# Tuning a minibinder against an ABC transporter ATPase

The target is an ABC transporter ATPase from Micrococcales.

Target sequence: MVNAIELSDVSCRYRRQLALDHVTATLPAGRVTALVGPNGSGKSTLLAALAGVLPLAGGQIRNLPEDIAFVVQRSAVPDSLPITVRQTVEMGRWRRRGAWGRLRREDHQIVDEAMARLGLSELAGRQLGTLSGGQRQRALVAQGLAQRAALILLDEPLASVDVRASEYIAGAVQDARADGATIVIATHERDQARQADHVLHLSRGALLHEGPPGAAAGPSSATGAMTASRASGEHAGRRGPAGASR

Starting binder sequence: GKSKSKSKSKVKIKVDDGDLEIEVEVKVKVDDDDVEVEVKVKVNDDEVKVKPPPDVSVKDAILFGLLQVKVDEEDVEIVDKAINKVDDVVDN

Folding the sequences together gives this model.
Amino acid sequence: MVNAIELSDVSCRYRRQLALDHVTATLPAGRVTALVGPNGSGKSTLLAALAGVLPLAGGQIRNLPEDIAFVVQRSAVPDSLPITVRQTVEMGRWRRRGAWGRLRREDHQIVDEAMARLGLSELAGRQLGTLSGGQRQRALVAQGLAQRAALILLDEPLASVDVRASEYIAGAVQDARADGATIVIATHERDQARQADHVLHLSRGALLHEGPPGAAAGPSSATGAMTASRASGEHAGRRGPAGASR
Amino acid sequence: GKSKSKSKSKVKIKVDDGDLEIEVEVKVKVDDDDVEVEVKVKVNDDEVKVKPPPDVSVKDAILFGLLQVKVDEEDVEIVDKAINKVDDVVDN
């Protein structure tokens, strides 16, 4: 039986700035949770904290499994990086092998399955740095899936990928959930959040709302915002009336 | 039980460009017929620990650790420097 992951007053610093500020939330076991919010809201910081790569400045996280796959967003990879797709995915198996073992036949089967799931079998010999952004992201997701971890953390896995890559990644996420993994996805895309089982809405390092997908984050974010709507394009907030500056 | 003398080696590599600091620490333990390698990769505040299988190079273990940390496009050159400095670690 796997318990939900519980965050209690979690705070984190990143580059000397408080990036998470007393976040209290629940991540349901065996489900997909979406972390939503704009860039700078704390999504990546929360994932890094869950992954154990960033220490907490305060609070605690309970029921965090030891076996965690963390798939970071890669906007650029050095062209000189001397690693193939297969080697990248094989790295997902290293944690299970320890000092006693080379990768075994079962590890290679898991690697092959992960690559096939992400449509990468014919790219296995390609250098990671030569791939398109969508192919590269699929390779990094496949590496995370090959870990067969109890908790899978994905940081903006669909950012800047085409529809084909998005479909591969979404399908692989659903397969991992069906296998019992707990999955947390940081995203700013509404469609991806709608497909999750649970949503955490972050803003400026704080949790505004958590609940099932489709629940609005309280009264409109346009409360008090208002009328300089032309600058950002399409989504114009409704102007607020208030003249009070206090 | 059958404890033999353990041998530990510790090597640090640091690459610093003002705004980005990459530190790699490699620990090697030799226990009879067993060699264990542990690689810690730190990028600013993020720290990743990697225990690769015996037939995996230290360079690839460092690379795996770096892949677990988000790197902005302007910092890619610093990552390249860290990878290239691996030559000093492999020279053993």

All structures and outcomes here are computed predictions, untested by experiment.

## The fourth strand and the helices

Q: Is p.Glu47Thr a gain-of-affinity mutation in the binder?

A: No, predicted affinity falls below that of the reference (the best design so far, here the starting one). Glu47, in the binder's fourth strand, makes a backbone-to-backbone hydrogen bond with target Val53. Threonine could do likewise, but the variant cannot be placed reliably, so the loss is unexplained.

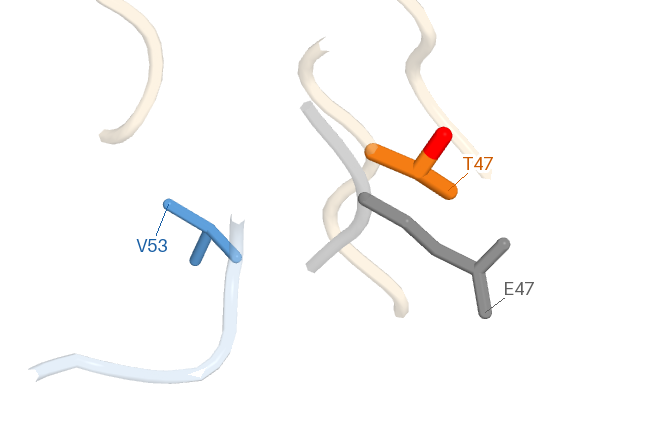
The p.Glu47Thr site, with the old side chain gray, the new one orange and target Val53 blue. Each close-up shows one of several predicted models, with close polar atoms joined by dashes; a bond that most other predictions lack is treated as absent in the text.

Q: How does p.Gln68Gly affect recognition of the target?

A: Predicted recognition suffers. Gln68, in the binder's first helix, hydrogen-bonds to target Gln143, whereas the variant has no dependable binding mode. The site may need a side chain of roughly glutamine's size and shape.

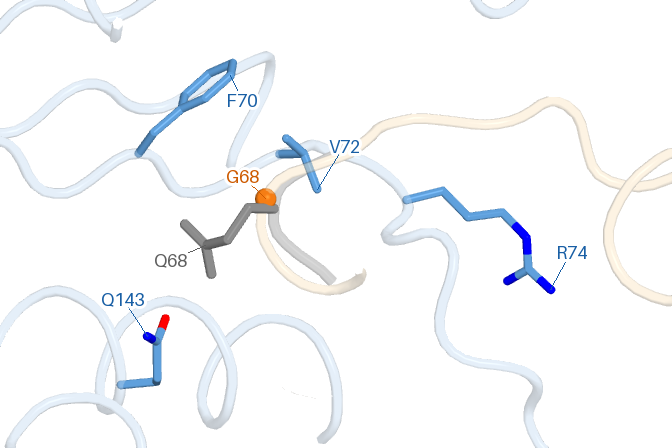
The p.Gln68Gly site with target Phe70, Val72, Arg74 and Gln143.

Q: Suppose p.Ala61Gly were present. Would the binder be poorer?

A: No, it is predicted to be about as good, and the reference stays. Either residue at this first-helix position only grazes target Trp94, suggesting that the methyl group adds little. Elsewhere, binder Lys70 gains packing against target Val72 and a salt bridge to Asp155.

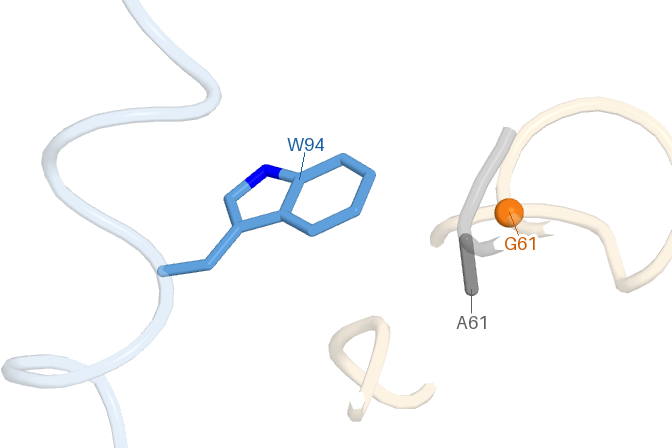
The p.Ala61Gly site with target Trp94.

Q: For binding, is p.Glu73Leu an improvement or a regression?

A: A predicted regression. Glu73, in the binder's second helix, rests against target Ala76. With leucine the arrangement is uncertain; a polar side chain may better suit this target loop, which includes Arg74 and Ser75.

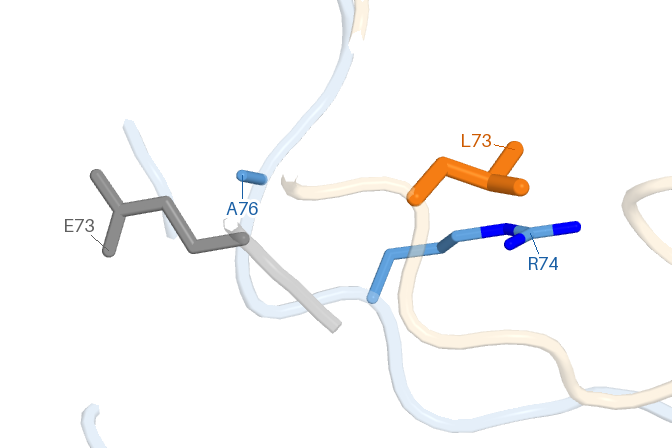
The p.Glu73Leu variant overlaid on the reference pose, with target Arg74 and Ala76.

Q: Does p.Leu67Arg raise affinity?

A: No, it reduces predicted affinity. The backbone of binder Leu67, in the first helix, hydrogen-bonds to target Arg74. The variant finds no clear placement, perhaps because a positive charge sits poorly near that arginine and the target's hydrophobic Val77 and Leu81.

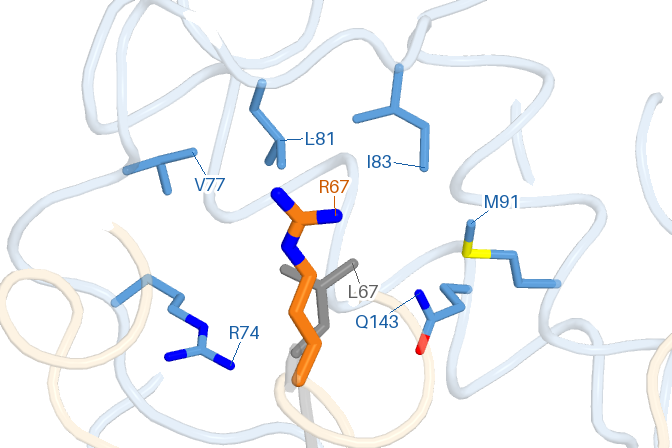
The p.Leu67Arg variant overlaid on the reference pose, with target Arg74, Val77, Leu81 and Ile83.

Q: What does p.Ala61Lys do to recognition?

A: Modelled recognition worsens. Binder Ala61 only brushes target Trp94, yet lysine leaves the complex poorly defined. Since glycine is tolerated, this position may accept only small residues.

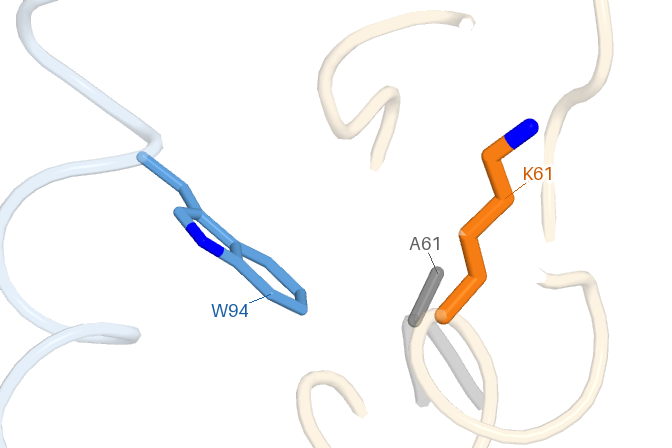
The p.Ala61Lys site with target Trp94.

## Around the target's hydrophobic surface

Q: Would p.Pro53Tyr make this a poorer binder?

A: Yes, it is predicted to be poorer. Pro53, in a binder loop, lies against target Trp94 and Gly101. No trustworthy arrangement emerges with tyrosine, and proline's compact, rigid ring may be what fits the loop to this surface.

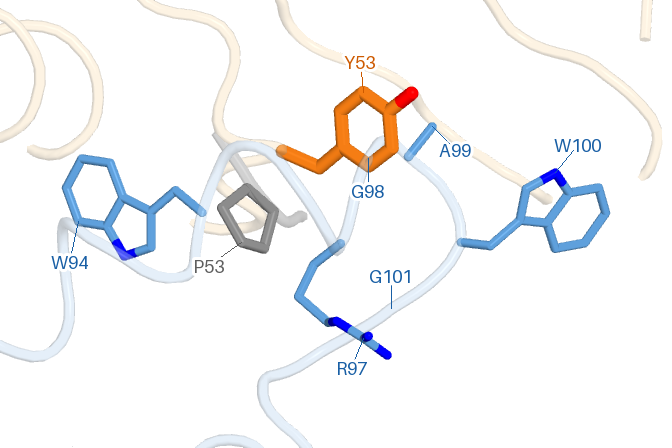
The p.Pro53Tyr variant overlaid on the reference pose, with target Trp94, Trp100 and Gly101.

Q: Is p.Leu63Val a step forward or back from the reference?

A: Forward in predicted binding, and it becomes the reference. In the binder's first helix, Leu63 touches target Leu81 and Ile83, while valine keeps only Leu81. Binder Lys70 gains a hydrogen bond to target Ser44 and a salt bridge to Asp155. The shorter hydrophobic side chain may let the binder settle more comfortably.

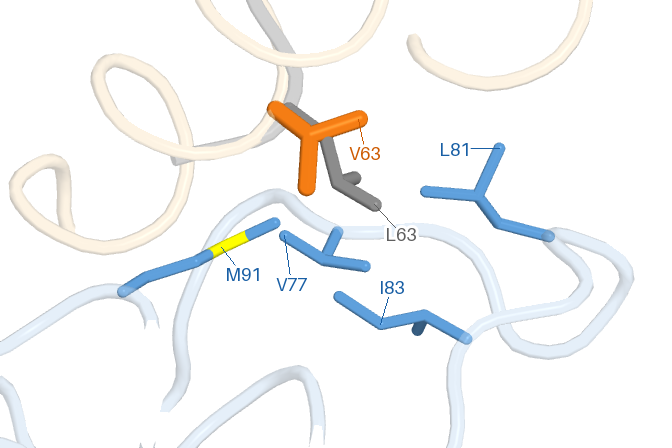
The p.Leu63Val site with target Val77, Leu81, Ile83 and Met91.

Q: Is p.Val69Asn a gain-of-affinity mutation?

A: No, predicted affinity drops sharply. Val69, in the loop between the binder's helices, shares a backbone hydrogen bond with target Ala76. The variant cannot be positioned with confidence; polar asparagine may disturb the loop or suit nearby target Val53 and Val72 poorly.

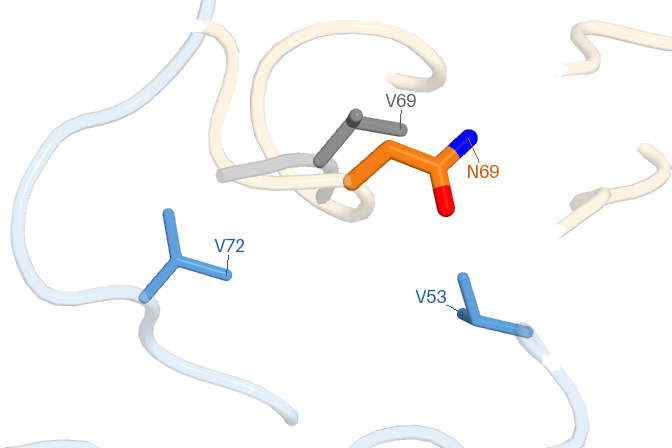
The p.Val69Asn variant overlaid on the reference pose, with target Val53 and Val72.

## The strand edge and the binder's loops

Q: How does recognition respond to p.Asp46Leu?

A: Predicted recognition improves, and the mutation joins the reference. Binder Asp46, in the fourth strand, contacts target Val53 and forms a salt bridge with Arg246. Leucine gives up that bridge but nestles against target Tyr14, Val53 and Leu54, probably a better match for this hydrophobic patch. Binder Glu73 also gains a salt bridge to target Arg74.

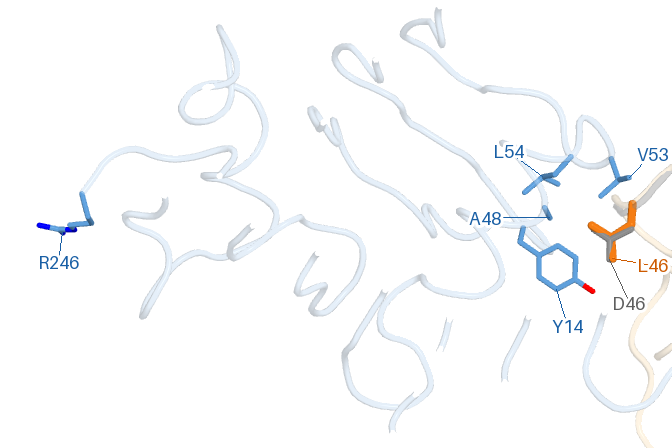
The p.Asp46Leu site with target Tyr14, Val53, Leu54 and Arg246.

Q: Suppose p.Pro53Val/p.Lys70Glu were present. Would binding weaken?

A: Yes, the predicted loss is large. Binder Val53 merely skims target Trp94 and Gly98, where proline lies against Trp94 and Gly101. Binder Glu70 touches target Val72 and Arg74 but loses lysine's bonds to Ser44 and Asp155, placing a negative charge near that aspartate. Looser packing and repulsion could both contribute, but this trial cannot separate them.

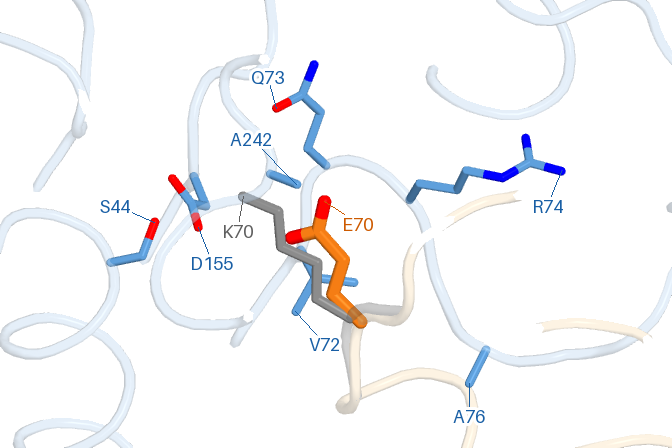
The p.Lys70Glu site with target Ser44, Val72, Arg74 and Asp155.

Q: On the present reference, is p.Glu47Thr an improvement or a regression?

A: An improvement in computed binding, and it is kept. The backbone bond to target Val53 is unchanged. The backbones of binder Leu66 and Val71 gain hydrogen bonds to target Arg74 and Ser75 respectively, and binder Glu73 meets target Ala76, while contacts with target Gly101, Val77 and Ser44 are lost. Threonine generally favors strands, but the same mutation hurts the starting design, so its benefit appears to depend on binder Val63, Leu46 or both.

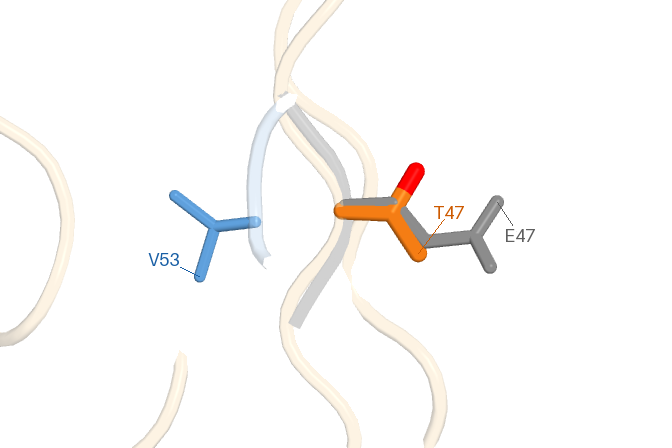
The p.Glu47Thr site with target Val53.

Q: Does p.Asn44Trp increase affinity?

A: No, predicted affinity declines. Asn44, in a binder loop, hardly reaches target Tyr14 and Arg15, whereas tryptophan leans on Arg15. Other contacts appear, including a salt bridge from binder Glu74 to that arginine, but hydrogen bonds to target Gln143 and Ser75 and packing against Ala76 disappear. The bulky ring may cost more elsewhere than it gains locally.

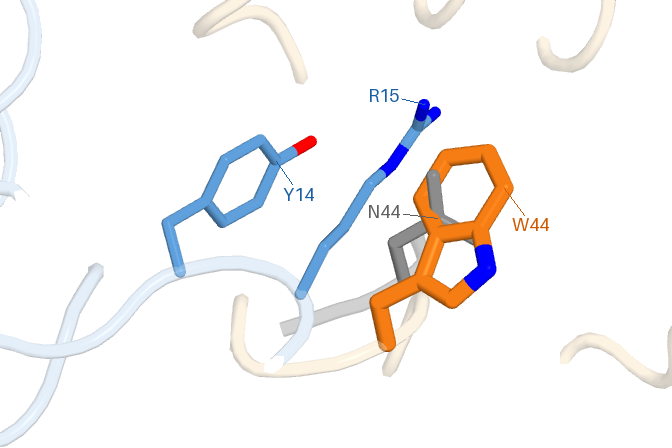
The p.Asn44Trp site with target Tyr14 and Arg15.

## The helices and their connecting loop

Q: What is the effect of p.Lys70Pro/p.Asp80Asn on recognition?

A: Recognition is predicted to improve, and both mutations enter the reference. Binder Lys70 by now only grazes target Val72 and Gln73; proline sits against the target's hydrophobic Val53, Phe70 and Val72. In the binder's second helix, Asn80 keeps aspartate's contact with target Pro78, adds Val77, and trades a hydrogen bond to Ser80 for one to the Ala76 backbone.

Among other changes, binder Glu73 bonds to target Ser75 and binder Asp75 pairs with target Arg15, while binder Gln68 loses its bond to target Gln143. A closer fit at either mutated site could explain the gain, so neither takes sole credit.

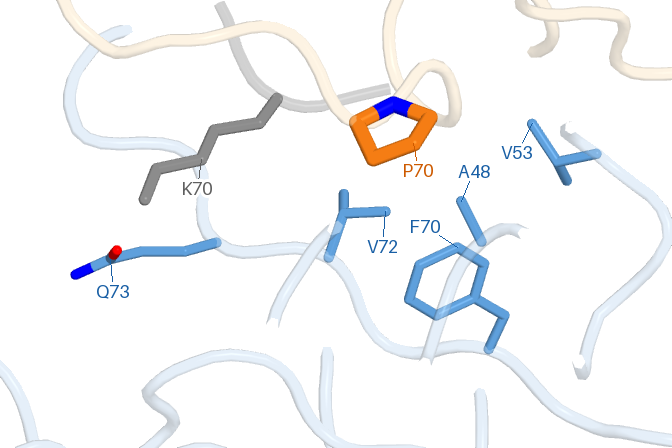
The p.Lys70Pro site with target Val53, Phe70 and Val72.

Q: Would the binder be poorer with p.Gln68His?

A: Yes, far poorer in the prediction. Binder Gln68 lightly touches target Val72, Arg74 and Gln143; histidine contacts Met91 and hydrogen-bonds to Gln143. However, the binder shifts, and its Val50, Pro52 and Pro53 leave target Trp94, although its Pro54 arrives there. As with glycine, departing from glutamine's shape may upset the wider fit.

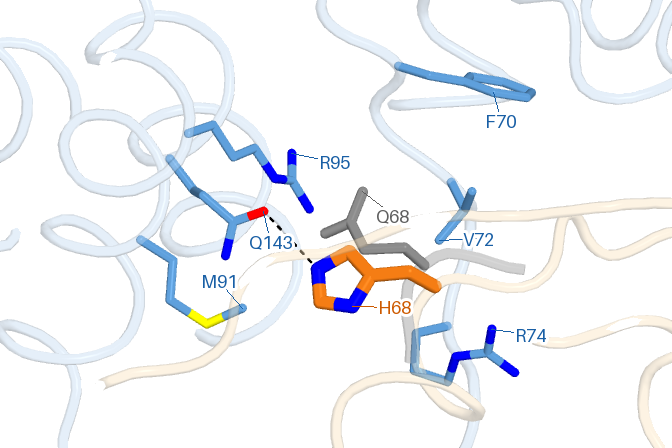
The p.Gln68His site with target Val72, Arg74, Met91 and Gln143.

## The whole interface

The best design carries p.Asp46Leu/p.Glu47Thr/p.Leu63Val/p.Lys70Pro/p.Asp80Asn. It is predicted to bind far better than the starting design, with a confidently modelled interface.

Final binder sequence: GKSKSKSKSKVKIKVDDGDLEIEVEVKVKVDDDDVEVEVKVKVNDLTVKVKPPPDVSVKDAIVFGLLQVPVDEEDVEIVNKAINKVDDVVDN

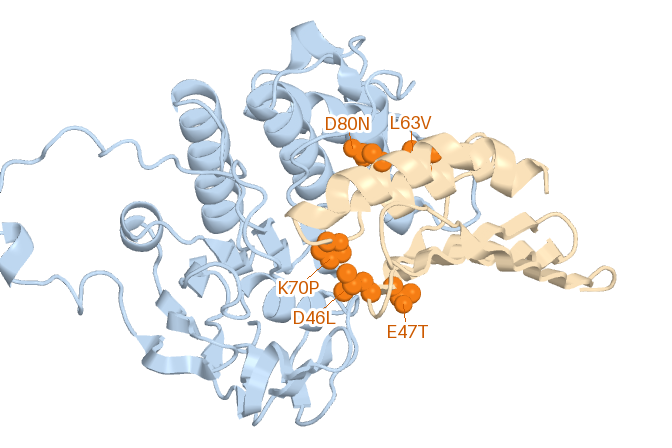
The final complex, with the target pale blue, the binder pale orange and the mutated side chains as orange spheres.

The predictions favor hydrophobic cover around target Val53, supplied by binder Leu46, Val48 and Pro70, alongside a backbone bond from position 47, where threonine helps only in context. Target Trp94 is covered by binder Val50, Pro52, Pro53, Val56 and Phe64, and valine is preferred to leucine at binder position 63.

The backbones of binder Leu66, Leu67 and Val69 hold target Arg74, while the binder's polar Glu73 and Asn80 bond to the loop that follows it; Asn80 and Pro70 are supported only as a pair. Binder Asp55 and Asp75 complement target Arg102 and Arg15.

In the binder, the predictions argue against tryptophan at 44, added positive charge at 61 or 67, asparagine at 69, leucine at 73, replacing Pro53 or Gln68, and possibly a negative charge at 70. They favor new contacts that leave the wider interface well seated.